The surface covered by the binder ran along a helical face of the target, where tryptophan, histidine and phenylalanine side chains lay among acidic ones, and extended onto loops at either end. The target was a twin-arginine translocation signal domain-containing protein from Paracoccus, and the binder was an 81-residue minibinder that met it mainly through its third helix.

Target sequence: MKRRDLMRLAPAALVAGAAPPAGAVGVEETPVMKLFREWQPLHQFVCTSASAGMPDEEWNPLHDRVWDIADRIFATPAQTAQDFIAKVICHTVWGEHGLPDEGQNPSLWAEARALIGGAA

Starting binder sequence: SESRELARRIKEQLLEIVREHGDEVLEHPEDAEAIFERGKAEMERLLAANADRLPSPILVQLAVYFTTQFERYVVNKLAAQ

All structures and outcomes described here came from computer predictions, and none was checked by experiment. Each mutation was made in the template, meaning the best binder design up to that point, and the mutant was judged against it.

## Mutant 1: N76Q

N76Q was predicted to be strongly beneficial. Near the end of helix 3, the binder's asparagine had formed a hydrogen bond to the backbone of target A52. Glutamine kept that bond and also reached the backbone of M54 in the same loop. It carries the same amide on a side chain one carbon longer, and the extra reach probably suited the loop's exposed backbone. This mutant became the template.

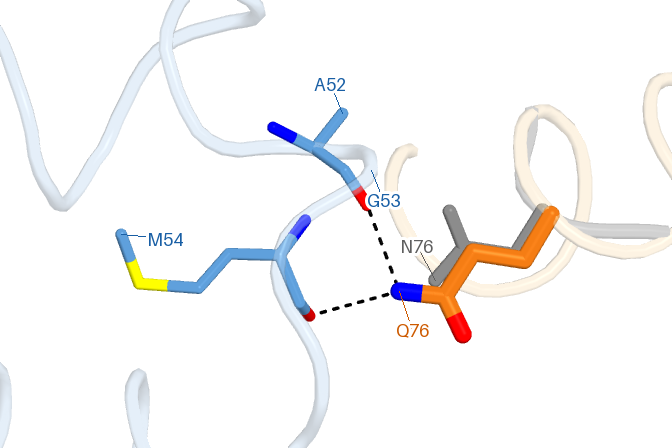
N76Q beside target A52, G53 and M54, with the old binder laid onto the new pose, the old side chain in gray, the new one in orange and target residues in blue. The close-ups each come from a single predicted structure, whose polar contacts are dashed; the discussion ignores those that don't recur across predictions.

## Mutant 2: Q76W

At the same position, Q76W was predicted to be strongly deleterious. Glutamine had bonded to the backbone of target A52 and M54, whereas the tryptophan mutant could not be placed reliably on the target. A bulky, rigid ring was probably a poor substitute for a slender amide against this loop. The template kept Q76.

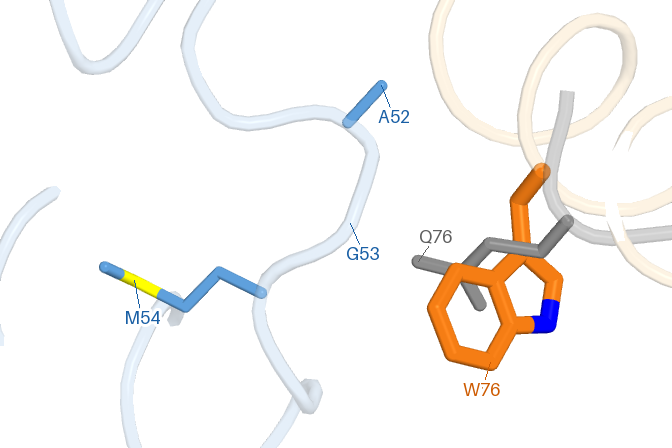
Q76W with target residues A52, G53 and M54.

## Mutant 3: T68W

The prediction for T68W was severely deleterious. In the middle of helix 3, the binder's small threonine had rested against target C47 and W59. With tryptophan there, no convincing arrangement of the complex emerged. The likely reason was a lack of room, since a large side chain at a point of close approach can hold a whole helix away from its partner.

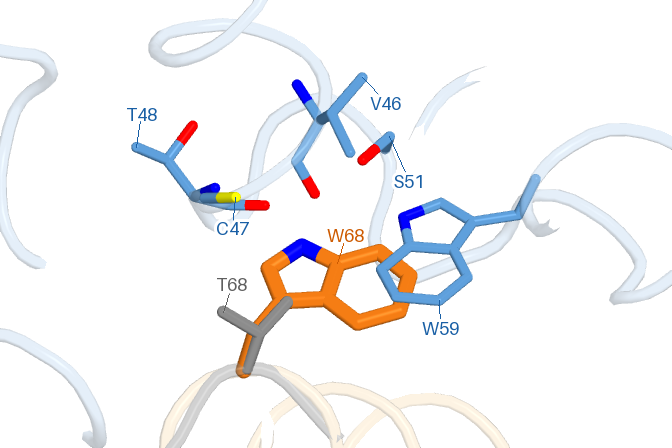
T68W laid onto the earlier design's pose, with target V46, C47, T48, S51 and W59.

## Mutant 4: Q61I

Q61I, earlier in helix 3, was predicted to be highly deleterious. The binder's glutamine had lain against target W67 and formed a hydrogen bond to target D71. The mutant's position on the target was uncertain, so no new contacts could be read. Isoleucine is nonpolar and branches close to the backbone, and it may have fitted poorly where a flexible, polar side chain had been.

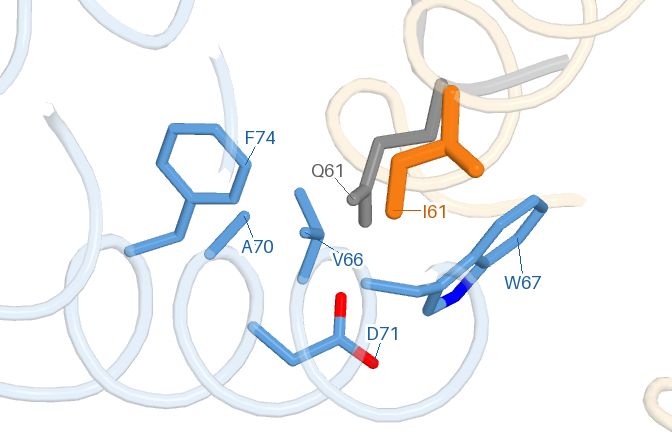
Q61I superimposed on the earlier design's pose, with target V66, W67, A70, D71 and F74.

## Mutant 5: Y65W

Exchanging one aromatic residue for another, Y65W had a strongly deleterious predicted effect. The tyrosine, central in the binder's third helix, had contacted both W59 and H63 of the target. Tryptophan retained only H63, and farther away binder P57 lost its contact with target H91. The larger ring apparently could not sit as tyrosine had, and may have disturbed the seating of the helix.

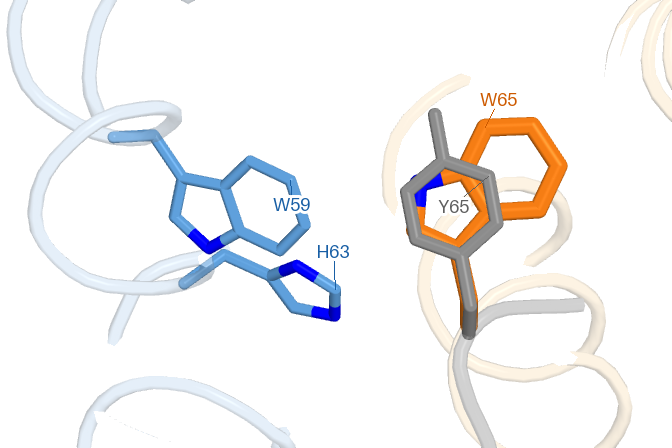
Y65W alongside target W59 and H63.

## Mutant 6: A63L

A63L was predicted to be deleterious by a wide margin. This helix 3 alanine had only grazed target H97, and the leucine mutant had no dependable placement on the target. A faint contact need not mean that there is a cavity to fill: leucine may have crowded either the target loop or the binder's own helices.

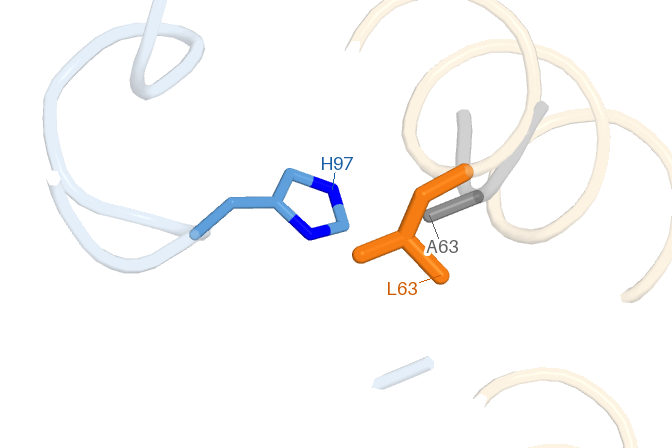
A63L laid onto the earlier design's pose, near target H97.

## Mutant 7: F70H

For F70H, the predicted effect was strongly deleterious. Although it belonged to helix 3, binder F70 had made no consistent contact with the target, yet the mutant gave no trustworthy complex. Interface contacts did not explain this. The phenylalanine may have supported the binder's own fold in a way that the smaller, more polar histidine could not.

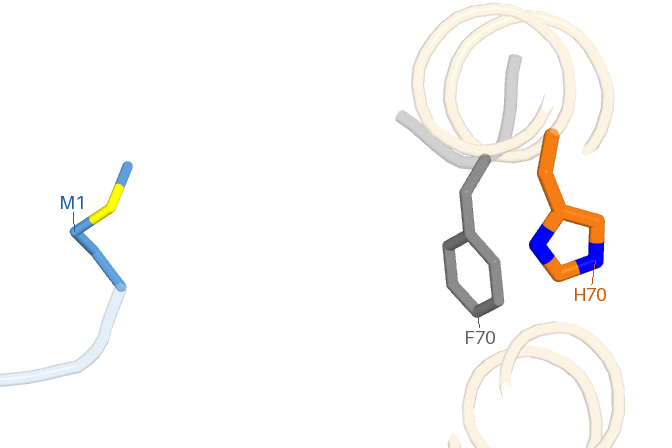
F70H with target residue M1.

## Mutant 8: R4K

R4K, in helix 1, was predicted to be neutral. The binder's arginine had formed a salt bridge with target D71, while lysine kept the positive charge but made no lasting contact. That bridge therefore seemed to contribute little, as is common for charge pairs exposed to water. The template retained R4.

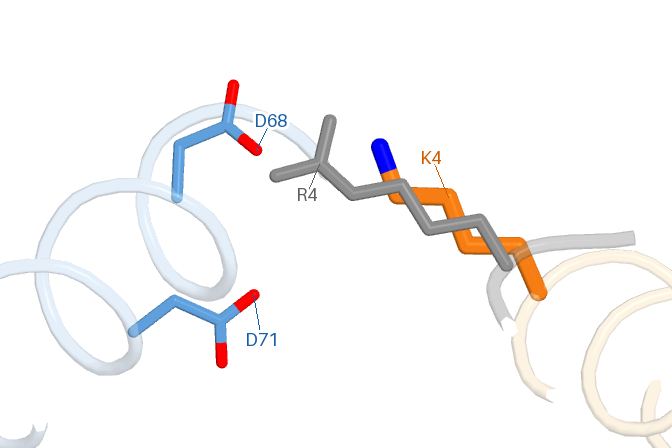
R4K near target D68 and D71.

## Mutant 9: F70I

F70I came out as severely deleterious in the prediction. As with histidine, replacing a binder residue that had no stable target contact left the arrangement of the complex unresolved. Isoleucine is hydrophobic, so hydrophobicity alone appeared insufficient here. Together, the two mutants suggested a need for phenylalanine's size and shape, perhaps within the binder's core.

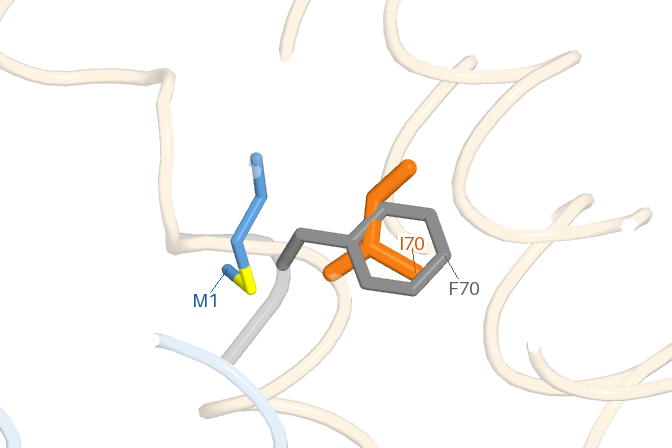
F70I superimposed on the earlier design's pose, with target M1.

## Mutant 10: Q69R

The prediction for Q69R was strongly beneficial. On helix 3, the binder's glutamine had simply leaned against target W59. Arginine preserved that contact while adding a salt bridge to target D56 and a hydrogen bond to target N60. Its long stem and charged tip seemed well matched to an aromatic ring bordered by acidic and polar groups. Elsewhere, binder S56 gained contact with target Q104, and binder Q61 with target F74. The new template carried both N76Q and Q69R.

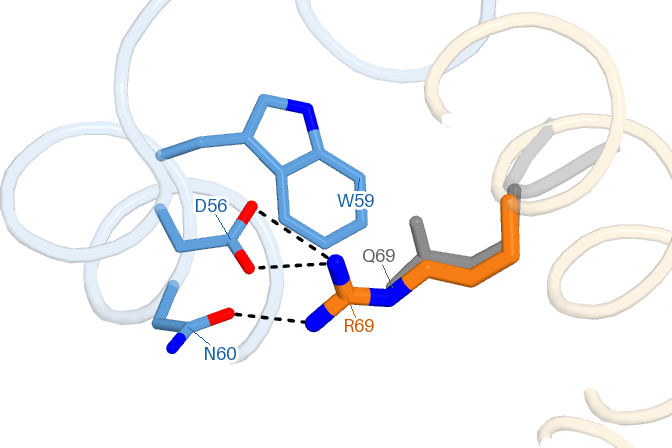
Q69R among target D56, W59 and N60.

## Mutant 11: P57H

P57H, near the start of helix 3, was predicted to be beneficial. Proline had sat against target F74 and H91. Histidine stayed against F74, gave up H91 and formed a hydrogen bond to target D71, something proline's side chain cannot do.

The neighbouring contacts changed too. Binder S56 gained a hydrogen bond to target H91, binder V60 came against that same histidine, and binder I58 met target W67, although binder Q61 lost target F74. The improvement may have reflected this local resettling as well as the bond to D71. P57H was carried forward in the template.

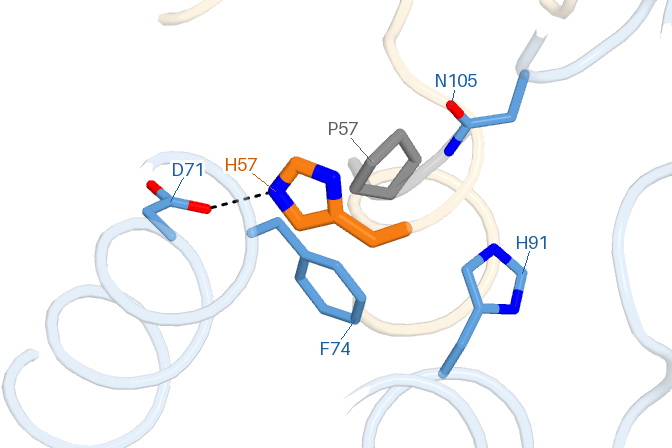
P57H with target D71, F74, H91 and N105.

## Mutant 12: E71V

A large deleterious effect was predicted for E71V. The helix 3 glutamate had lain against S49 and A52 in a target loop. In the mutant the binder shifted on the target, leaving valine only brushing target L9. Binder S56 lost its hydrogen bonds to target H91 and N105, and binder V60 also parted from H91. Valine is shorter and less favorable in a helix, so it may have failed to hold this end against the loop, with consequences along the interface.

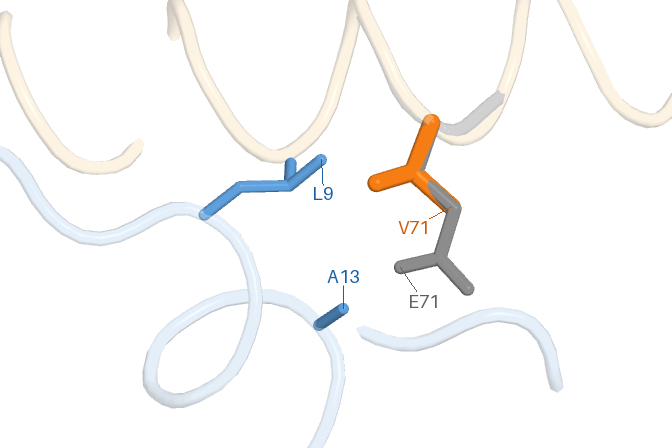
E71V with the old binder laid onto the new pose, showing target L9 and A13.

## Mutant 13: V64L

V64L was predicted to be deleterious. From the middle of helix 3, valine had touched both C47 and H97 of the target. Leucine met target V93 instead, and a new packing contact between binder S56 and target H91 did not make up the difference. The compact valine probably fitted between its partners in a way that the longer leucine could not.

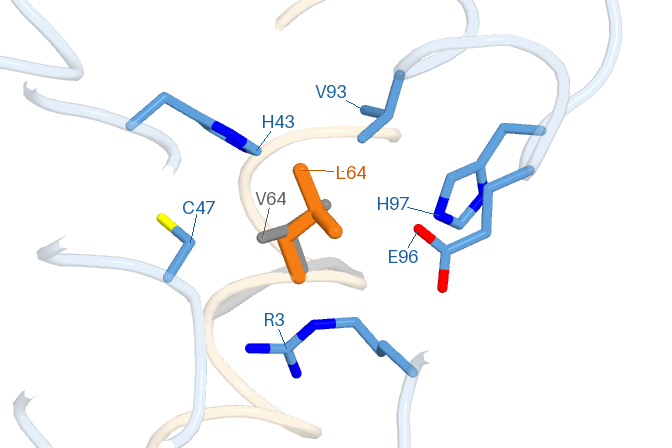
V64L with target R3, H43, C47, V93, E96 and H97.

## Mutant 14: V60L

One helical turn earlier, V60L was predicted to be strongly deleterious. Leucine contacted target H91 and H97 just as valine had, but binder S56 lost its hydrogen bond to H91, and binder E71 lost contact with target A52. The added bulk may have nudged the helix out of position, so that the mutated residue kept its partners at the expense of others.

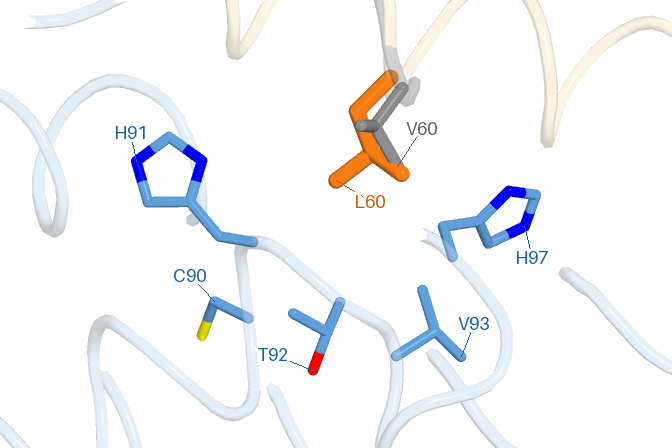
V60L beside target C90, H91, T92, V93 and H97.

## Mutant 15: Q61I

Made again in a template that now included R69 and H57, Q61I was predicted to be highly deleterious. Here the binder's glutamine had rested on target W67 without a hydrogen bond to target D71, yet isoleucine once more left the binder without a reliable placement. Loss of that bond therefore could not account for both results. Glutamine's unbranched shape or its polarity beside W67 was the more plausible requirement.

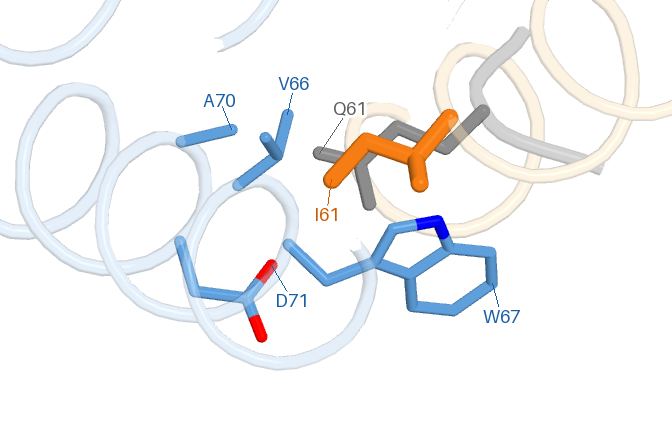
Q61I laid onto the earlier design's pose, with target V66, W67, A70 and D71.

## Mutant 16: Y65N

Y65N had a deleterious predicted effect. Where the binder's tyrosine had spanned target W59 and H63, asparagine stayed against H63 and hydrogen-bonded to it but no longer reached W59. Binder I58 also lost target W67, and binder R69 lost its salt bridge to target D56. Both replacements at position 65 gave up W59, which suggested that tyrosine's value lay in touching the two target rings at once.

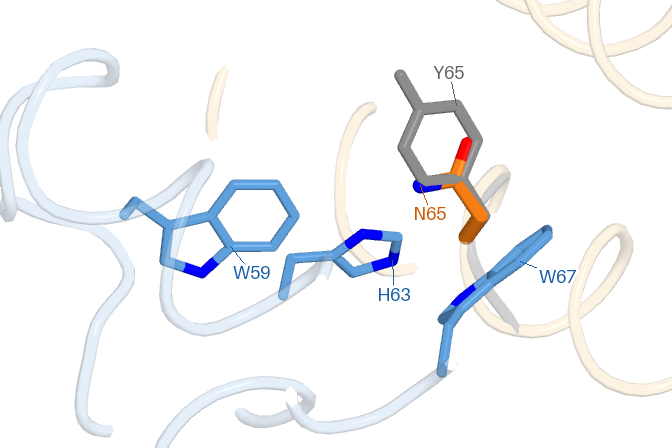
Y65N alongside target W59, H63 and W67.

## Mutant 17: R69F

R69F was predicted to be strongly deleterious. Phenylalanine maintained contact with target W59 but could form neither arginine's salt bridge to target D56 nor its hydrogen bond to target N60. Binder E71 and R72 also lost their packing against target A52. Since glutamine, arginine and phenylalanine all touched W59, arginine's advantage most likely came from its charged, hydrogen-bonding tip. The template kept R69.

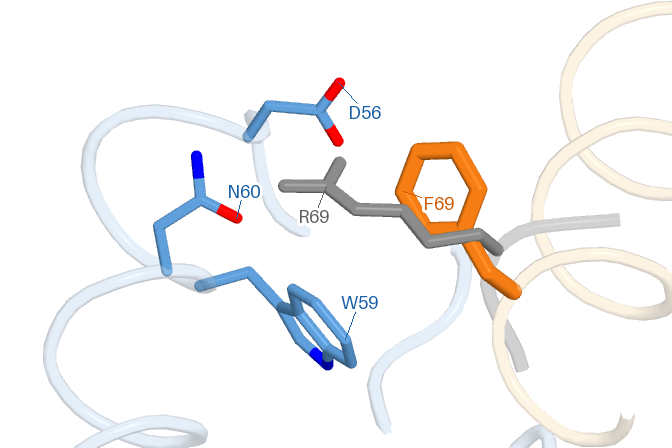
R69F among target D56, W59 and N60.

## The resulting design

The best design was mutant 11, which combined N76Q, Q69R and P57H. It was predicted to be far better than the starting binder, and its interface was modelled with confidence.

Final binder sequence: SESRELARRIKEQLLEIVREHGDEVLEHPEDAEAIFERGKAEMERLLAANADRLPSHILVQLAVYFTTRFERYVVQKLAAQ

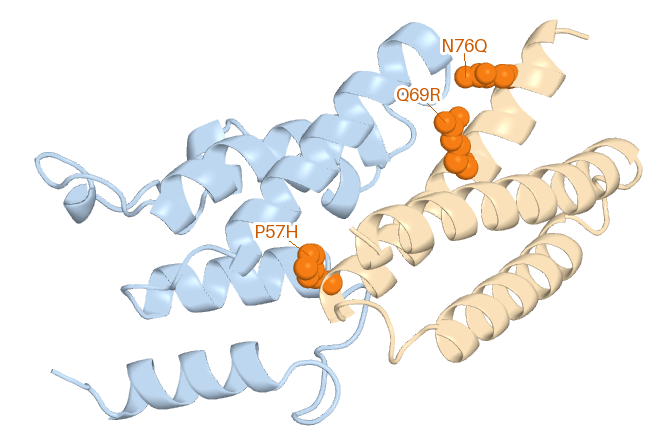
The whole final complex, with the target in pale blue, the binder in pale orange and the side chains changed by P57H, Q69R and N76Q as orange spheres.

## What the predictions favored

The predictions favored a binder whose third helix had a closely fitted centre. That meant compact side chains at binder positions 60, 64 and 68: valine against target H91 and H97, valine against target C47 and H97, and threonine against target C47 and W59. Beside them, binder Q61 suited target W67, and binder Y65 bridged target W59 and H63.

The predicted gains came from polar side chains that reached additional partners around this centre. Binder position 57 favored histidine, able to lie against target F74 while bonding to target D71. Position 69 favored a long, positively charged arginine across target W59, D56 and N60, and position 76 a glutamine long enough to bond to the backbone of target A52 and M54. Binder E71 and R72 also engaged that loop, although R72 was never varied.

The changes to avoid, according to the predictions, were added bulk at binder positions 60, 63, 64 and 68, and hydrophobic replacements for the polar residues at 61, 69, 71 and 76. Y65 was best left in place, as was F70, even though it had no steady partner on the target.